An arginine stands out from a loop of this target, an archaeal nicotinamidase, offering a binder both a positive charge to pair with and a long side chain to lean on.

Target sequence: MRALLIIDMINDFVHPRGKLFIPQSRDILPNLSKVVDHFRKSNEEVIFICDSHIEGDKETEIWGNHALEGEWGSQIVEELKPNPRDRIILKRRYSAFLYTDLDLYLRERGINTLYLSGVATNVCVLYTAADAFMRGYEVKVIEDCVASFSKEDHEFAIKQMREILKAEIVRSEEICTQR

The starting design was a helical minibinder of 68 residues: QRREDDPEYILRSQLEGLGDDEKIQAAYEALAAYPDNESARRYAIDVLEELLGGDHFTIMQLRRELPQ

This is the structural model for those sequences.
Amino acid sequence: MRALLIIDMINDFVHPRGKLFIPQSRDILPNLSKVVDHFRKSNEEVIFICDSHIEGDKETEIWGNHALEGEWGSQIVEELKPNPRDRIILKRRYSAFLYTDLDLYLRERGINTLYLSGVATNVCVLYTAADAFMRGYEVKVIEDCVASFSKEDHEFAIKQMREILKAEIVRSEEICTQR
Amino acid sequence: QRREDDPEYILRSQLEGLGDDEKIQAAYEALAAYPDNESARRYAIDVLEELLGGDHFTIMQLRRELPQ
Repeated sequence: MRALLIIDMINDFVHPRGKLFIPQSRDILPNLSKVVDHFRKSNEEVIFICDSHIEGDKETEIWGNHALEGEWGSQIVEELKPNPRDRIILKRRYSAFLYTDLDLYLRERGINTLYLSGVATNVCVLYTAADAFMRGYEVKVIEDCVASFSKEDHEFAIKQMREILKAEIVRSEEICTQR
Repeated sequence: QRREDDPEYILRSQLEGLGDDEKIQAAYEALAAYPDNESARRYAIDVLEELLGGDHFTIMQLRRELPQ
């Protein structure tokens, strides 16, 4: 059984007025929307993973205040509005697994294959892939549904996930033509 | 370089008539498109600062990466 993880597609990263806006994240939205629709139509799990910090979180020492809980910056972008059946999991660290209910949620549902999407390819996506690999999940990265600030860092992270984390690299079109 | 071919001039012309959100996106796209063009990058960062504020974290980082 499989799930789509949508990592940090929130206003602070994906809206042009966001505090840590990643311009390339706008380019992946059409592809990601199609994949989300495909998973919903197949009654497969759609899981939004969202940064939701409090002041003083360690990451704010590096990045400044961003994605603060309850603020606009931590809300999922309008283009991907959650469906009531979608799961939303809040995180305060890079990995979607660290100090969250994600692993428990996935195990209870017999989910063993994770399709990764969202931002940033070389940060939250990469570290989530690492945790998923070490926890025994099969990982697939949707390369046209992940984005980073830097093309170089994006390409390195894809290579790292493919070669070291044994992730399969797929495209949104391949997914959307599946039954 | 001719003015019409200058990335800074192209960006200035592109911004005419755009709303604020579209200007922000165009400025970030210019930073990605012209990584080696100092004048285009400085102008793009100036646009972002005007629209987002000088204390915006990403803008402060972008300015630190410019030559002095």

Nothing was measured in the lab: every structure and every verdict came from a computational prediction.

At the start, the binder's Asp20 and Asp21 formed salt bridges with that arginine, Arg17, while its Ile24 and Leu52 rested against it. Binder Tyr28 lay on target Phe21 and Pro23. Each round made substitutions in the binder and was compared with the parent sequence, the best design up to then.

## Round 1

H56F was predicted to be deleterious. In the binder's fourth helix, His56 had touched target Lys19 and hydrogen-bonded to the backbone of Gly18. Phenylalanine cannot make that bond, which may have mattered in this parent: the variant had no reliable pose.

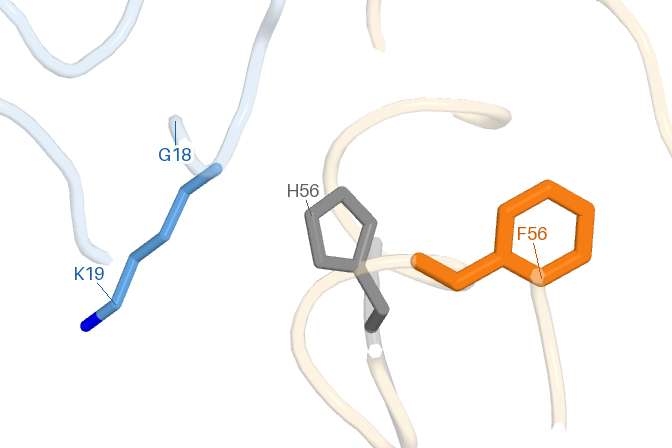
H56F overlaid on the parent's pose by target Gly18 and Lys19, with the old side chain gray, the new one orange and target residues blue. Each close-up shows one of several predicted models, with close polar atoms joined by dashes; the text counts only contacts that most of the models share.

## Round 2

Y28F with F57I scored below the parent sequence. Tyr28 lost only its hydroxyl, while Phe57 gave up the ring that had covered target Leu20, Ile62, Trp63 and Gly64. The complex could not be placed with confidence, and either change could have been responsible.

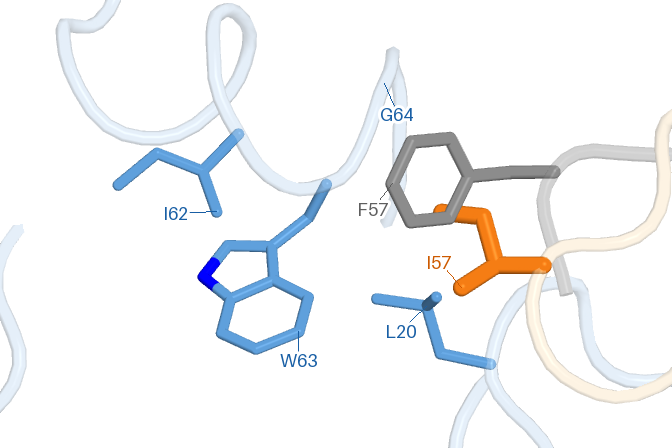
F57I near target Leu20, Ile62, Trp63 and Gly64.

## Round 3

A32G plus L52W gave a predicted loss. Ala32 had no lasting target contact, whereas Leu52, in the third helix, lay against target Arg17. Glycine may have loosened the second helix, or tryptophan crowded the arginine, but no dependable pose emerged.

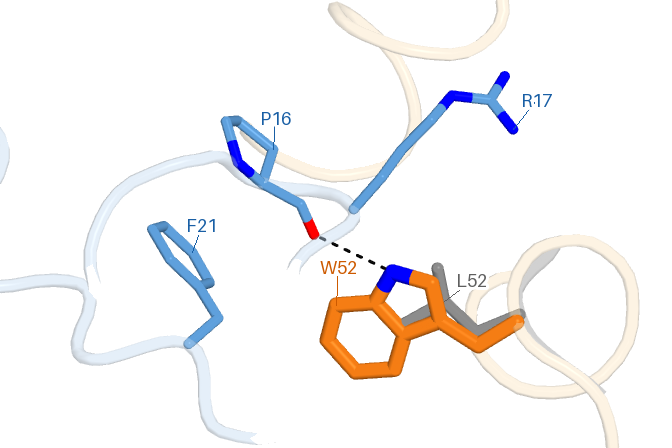
L52W near target Pro16, Arg17 and Phe21.

## Round 4

L52I and F57V together made the design less likely to bind, by the model, and left its placement uncertain. Both new side chains branch close to the backbone and suit helices less well. They may also have fitted poorly against target Arg17 and the patch around Trp63, respectively.

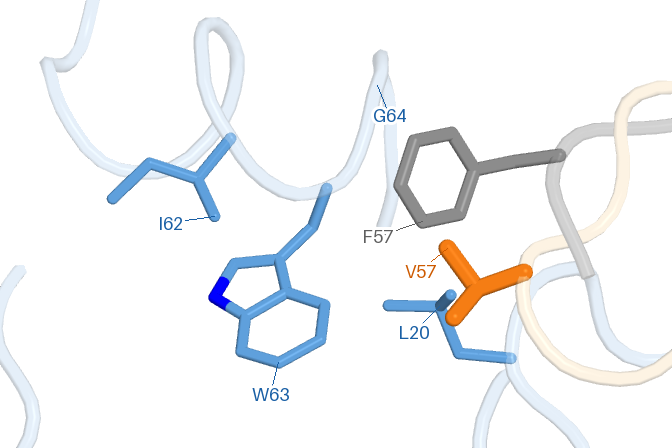
F57V near target Leu20, Ile62, Trp63 and Gly64.

## Round 5

E29R with M60Q was predicted to be beneficial. Glu29, in the second helix, had made no stable contact, but Arg29 formed a salt bridge with target Asp27 and a hydrogen bond to the backbone of Pro23. Binder Gln25 also settled onto target Pro16 and Phe21.

Position 60 stayed off the target, so the arginine was the likelier cause, though it was not tested alone. Both substitutions were carried forward.

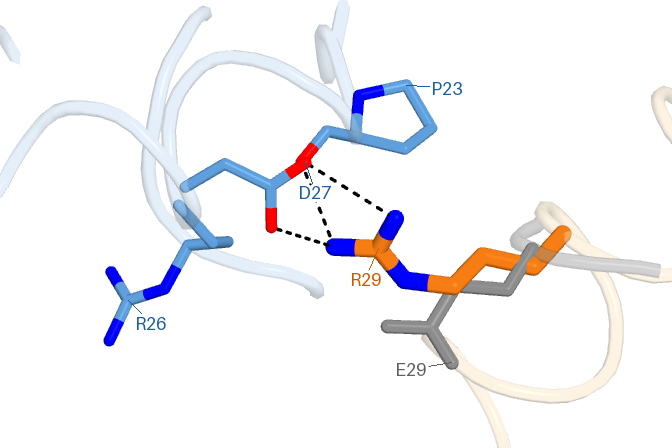
E29R near target Pro23, Arg26 and Asp27.

## Round 6

L52A scored below the new parent. Where leucine had lain along target Arg17, alanine only grazed Pro16. The binder's Gln25, Phe57 and Thr58 lost contacts too, suggesting that the leucine's bulk helped seat the wider interface.

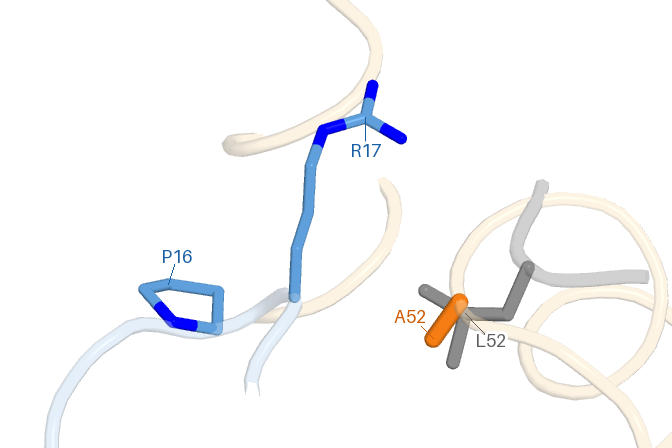
L52A near target Pro16 and Arg17.

## Round 7

Q25E brought a predicted gain and joined the parent sequence. Gln25 had touched target Pro16 and Phe21, while Glu25 touched Phe21 and Arg26. A negative charge beside that arginine plausibly helped, although no salt bridge was seen.

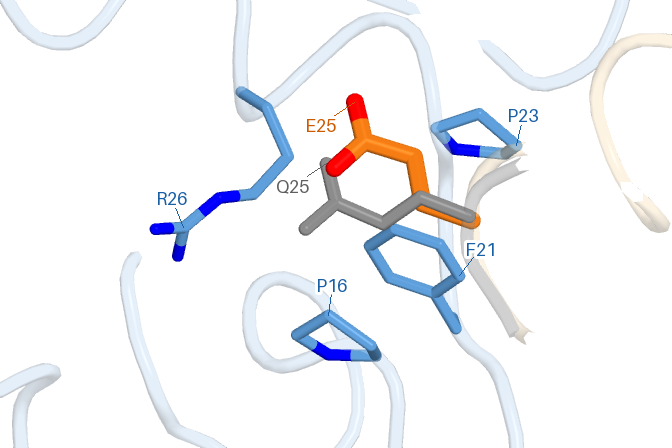
Q25E near target Pro16, Phe21, Pro23 and Arg26.

## Round 8

E25P with H56Y fell far below the parent, with no trustworthy pose. Proline replaced the glutamate lying against target Phe21 and Arg26 and probably disrupted the second helix. Tyrosine replaced the histidine bonded to target Gly18, but its share of the loss was unknown.

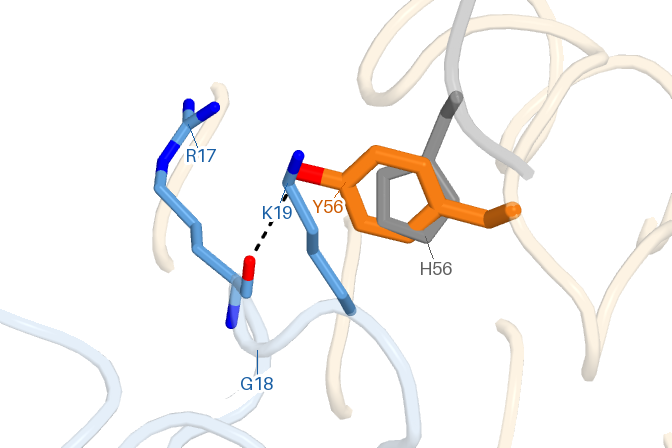
H56Y near target Arg17, Gly18 and Lys19.

## Round 9

For Y28R with L52D, the predicted loss was large. Tyr28 had covered target Phe21 and Pro23, and Leu52 the stem of Arg17. Putting charges at both packing positions probably removed useful nonpolar surface, and the model found no convincing arrangement.

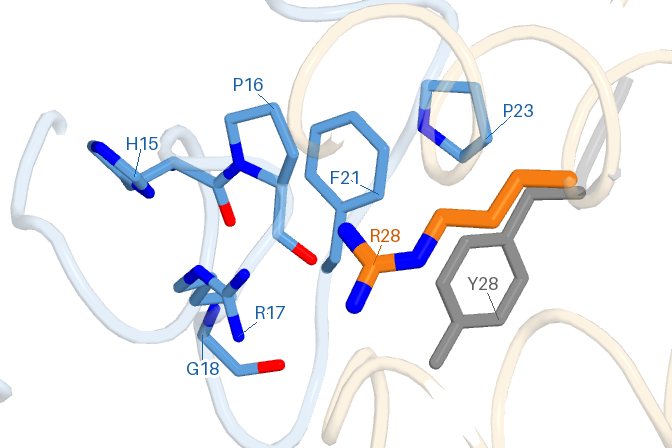
Y28R overlaid on the parent's pose by target His15, Pro16, Arg17, Gly18, Phe21 and Pro23.

## Round 10

H56F, tried again on the current parent, was predicted to be beneficial and was kept. Phe56 made no consistent target contact, giving up histidine's hold on Gly18 and Lys19, and binder Asp20 lost its salt bridge to target Arg17. Meanwhile, binder Ala32 reached target Phe149 and binder Phe57 gained contact with target Ile62.

The same substitution had lost in round 1. Perhaps Arg29 and Glu25 now anchored the binder well enough to make the histidine's bond dispensable. A substitution's effect can depend on its background.

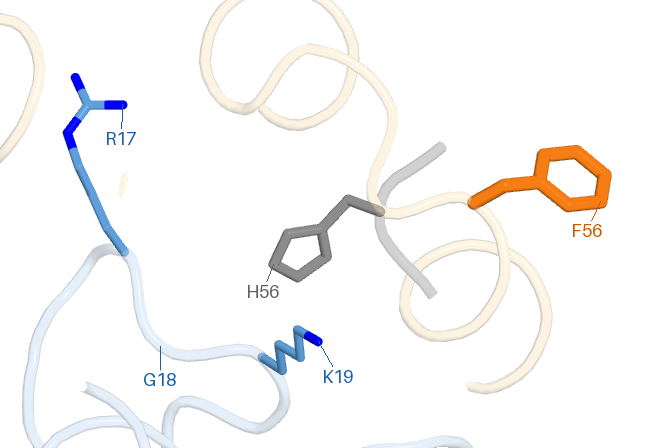
H56F near target Arg17, Gly18 and Lys19.

## Round 11

F57Y plus T58K was deleterious in the prediction. Phe57 had rested on target Ile62, Trp63 and Gly64, and Thr58 had hydrogen-bonded to the backbone of target Lys19. Neither replacement held a contact, and binder Ala32 left target Phe149. The added hydroxyl may have suited the nonpolar patch poorly, or the new lysine may have been repelled by Lys19.

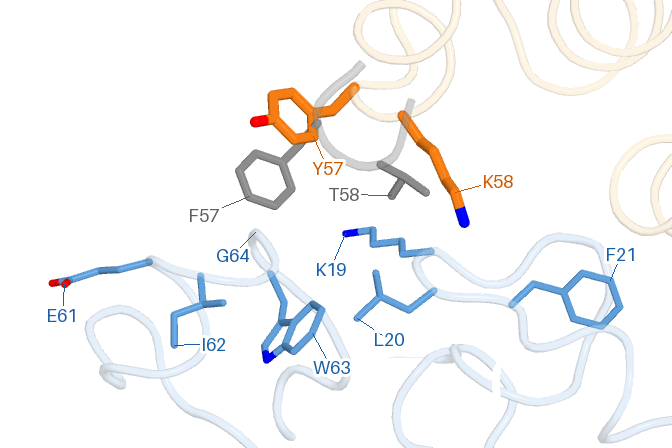
F57Y and T58K near target Lys19, Leu20, Phe21, Ile62, Trp63 and Gly64.

## Round 12

A32D with D55E scored above the parent sequence, and both were retained. Ala32 had touched target Phe149, whereas Asp32 just brushed Pro23 and Gln24. Position 55 remained out of contact.

The binder shifted, bringing its Ile59 and Leu62 onto target Lys19. Its Phe57 left target Ile62 and Trp63, its Tyr28 left Pro23, and its Glu25 approached the like-charged Asp27. The gain may have come from this new seating, but neither substitution could be credited alone.

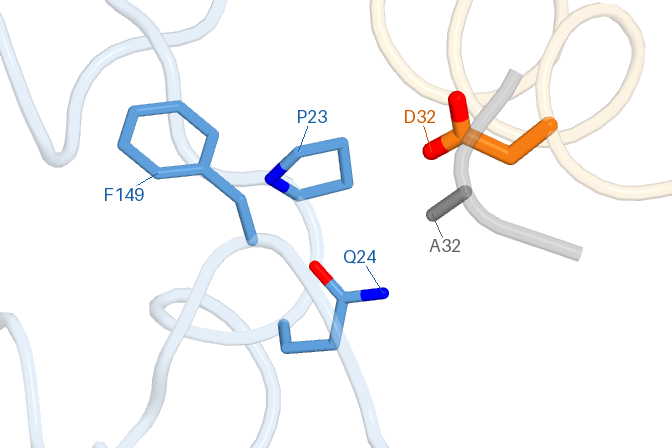
A32D near target Pro23, Gln24 and Phe149.

## Round 13

With D32Q, the model judged the design less likely to bind. Unlike aspartate, Gln32 lay against target Pro23 and Phe149 and hydrogen-bonded to Gln24 and the backbone of Phe149. However, the pose moved, and binder Ile59 and Leu62 came off target Lys19. The local bonds apparently did not repay the packing lost elsewhere.

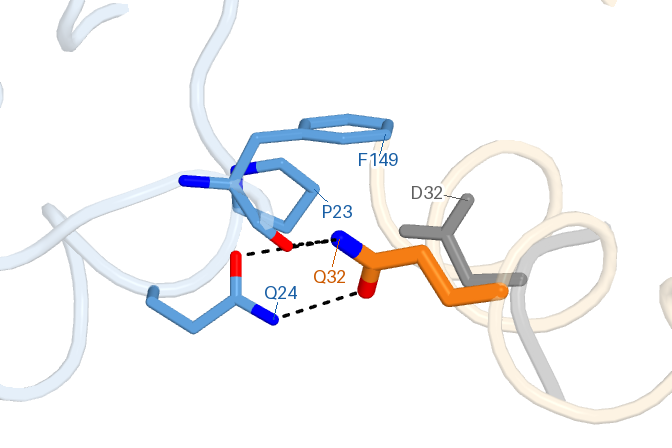
D32Q near target Pro23, Gln24 and Phe149.

## Round 14

Pairing R2P with D32Q produced a predicted loss. Position 2, in the binder's opening loop, had no steady contact before or after. Gln32 made the same hydrogen bonds, while binder Leu62 and Leu66 lost target Lys19 and Leu20, respectively. The glutamine alone may have accounted for the result.

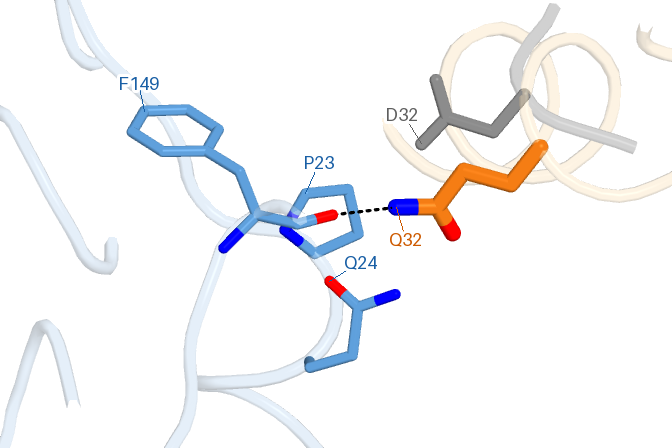
D32Q near target Pro23, Gln24 and Phe149.

## Round 15

R3P scored below the parent. Neither arginine nor proline engaged the target from this loop, yet binder Leu62 lost target Lys19 and Gly64, and binder Leu66 lost Leu20. The contacts did not explain how so remote a change acted.

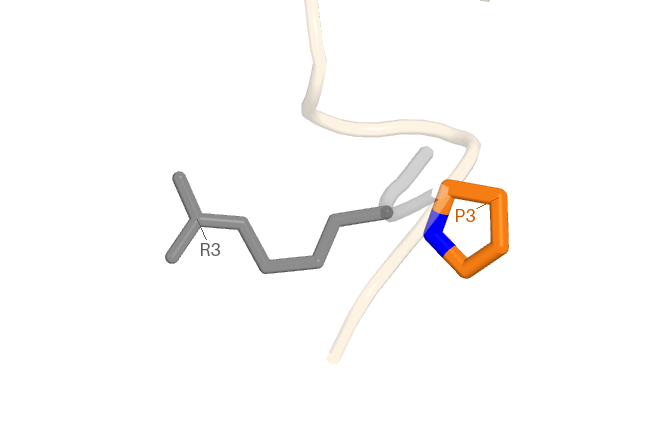
R3P, with no target residue close enough to be drawn.

## Round 16

D20E with D32Q was predicted to be deleterious. Asp20 had only skimmed target Arg17, and the longer Glu20 restored the salt bridge. Gln32 again bonded to target Gln24 and Phe149, but binder Leu62 and Leu66 again lost their packing on target Lys19 and Leu20. Whether Glu20 would have helped alone remained untested.

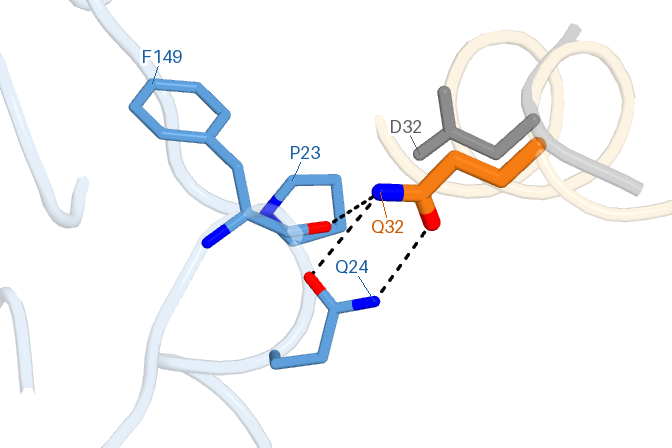
D32Q near target Pro23, Gln24 and Phe149.

## The final design

The best design came from round 12 and carried Q25E, E29R, A32D, D55E, H56F and M60Q. It scored far above the start, with a confidently predicted interface.

Final sequence: QRREDDPEYILRSQLEGLGDDEKIEAAYRALDAYPDNESARRYAIDVLEELLGGEFFTIQQLRRELPQ

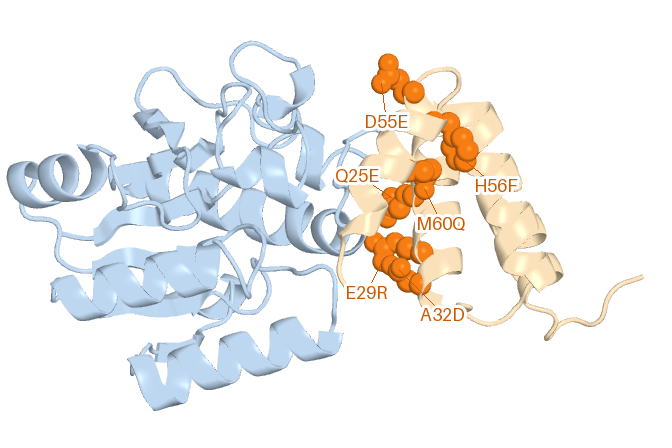
The final complex, with the target pale blue, the binder pale orange and side chains that differ from the start as orange spheres.

## What this target wants

The predictions favored a binder that surrounded target Arg17, with an acid at binder position 21, nonpolar Ile24 and Leu52 alongside, and a backbone hydrogen bond from Leu51. Along the second helix, they favored Tyr28 on target Phe21, glutamate at 25 near target Arg26, and arginine at 29 pairing with target Asp27.

The binder's far end supplied the rest. Its Ile59 and Leu62 covered target Lys19, its Arg63 hydrogen-bonded to the backbone of target Phe21, and its Glu65 lay on target Trp63. Its Leu66 nestled among target Leu20, Trp63 and Phe149. Aspartate at 32 was preferred to glutamine despite bonding less, and phenylalanine at 56 was favored only after other changes.

The predictions argued against shrinking Leu52 and against proline at position 3. More tentatively, since these came in pairs, they disfavored proline in the second helix, charges at 28 and 52, and replacing Phe57. New hydrogen bonds or salt bridges were poor trades when packing on target Lys19 and Leu20 was lost with them.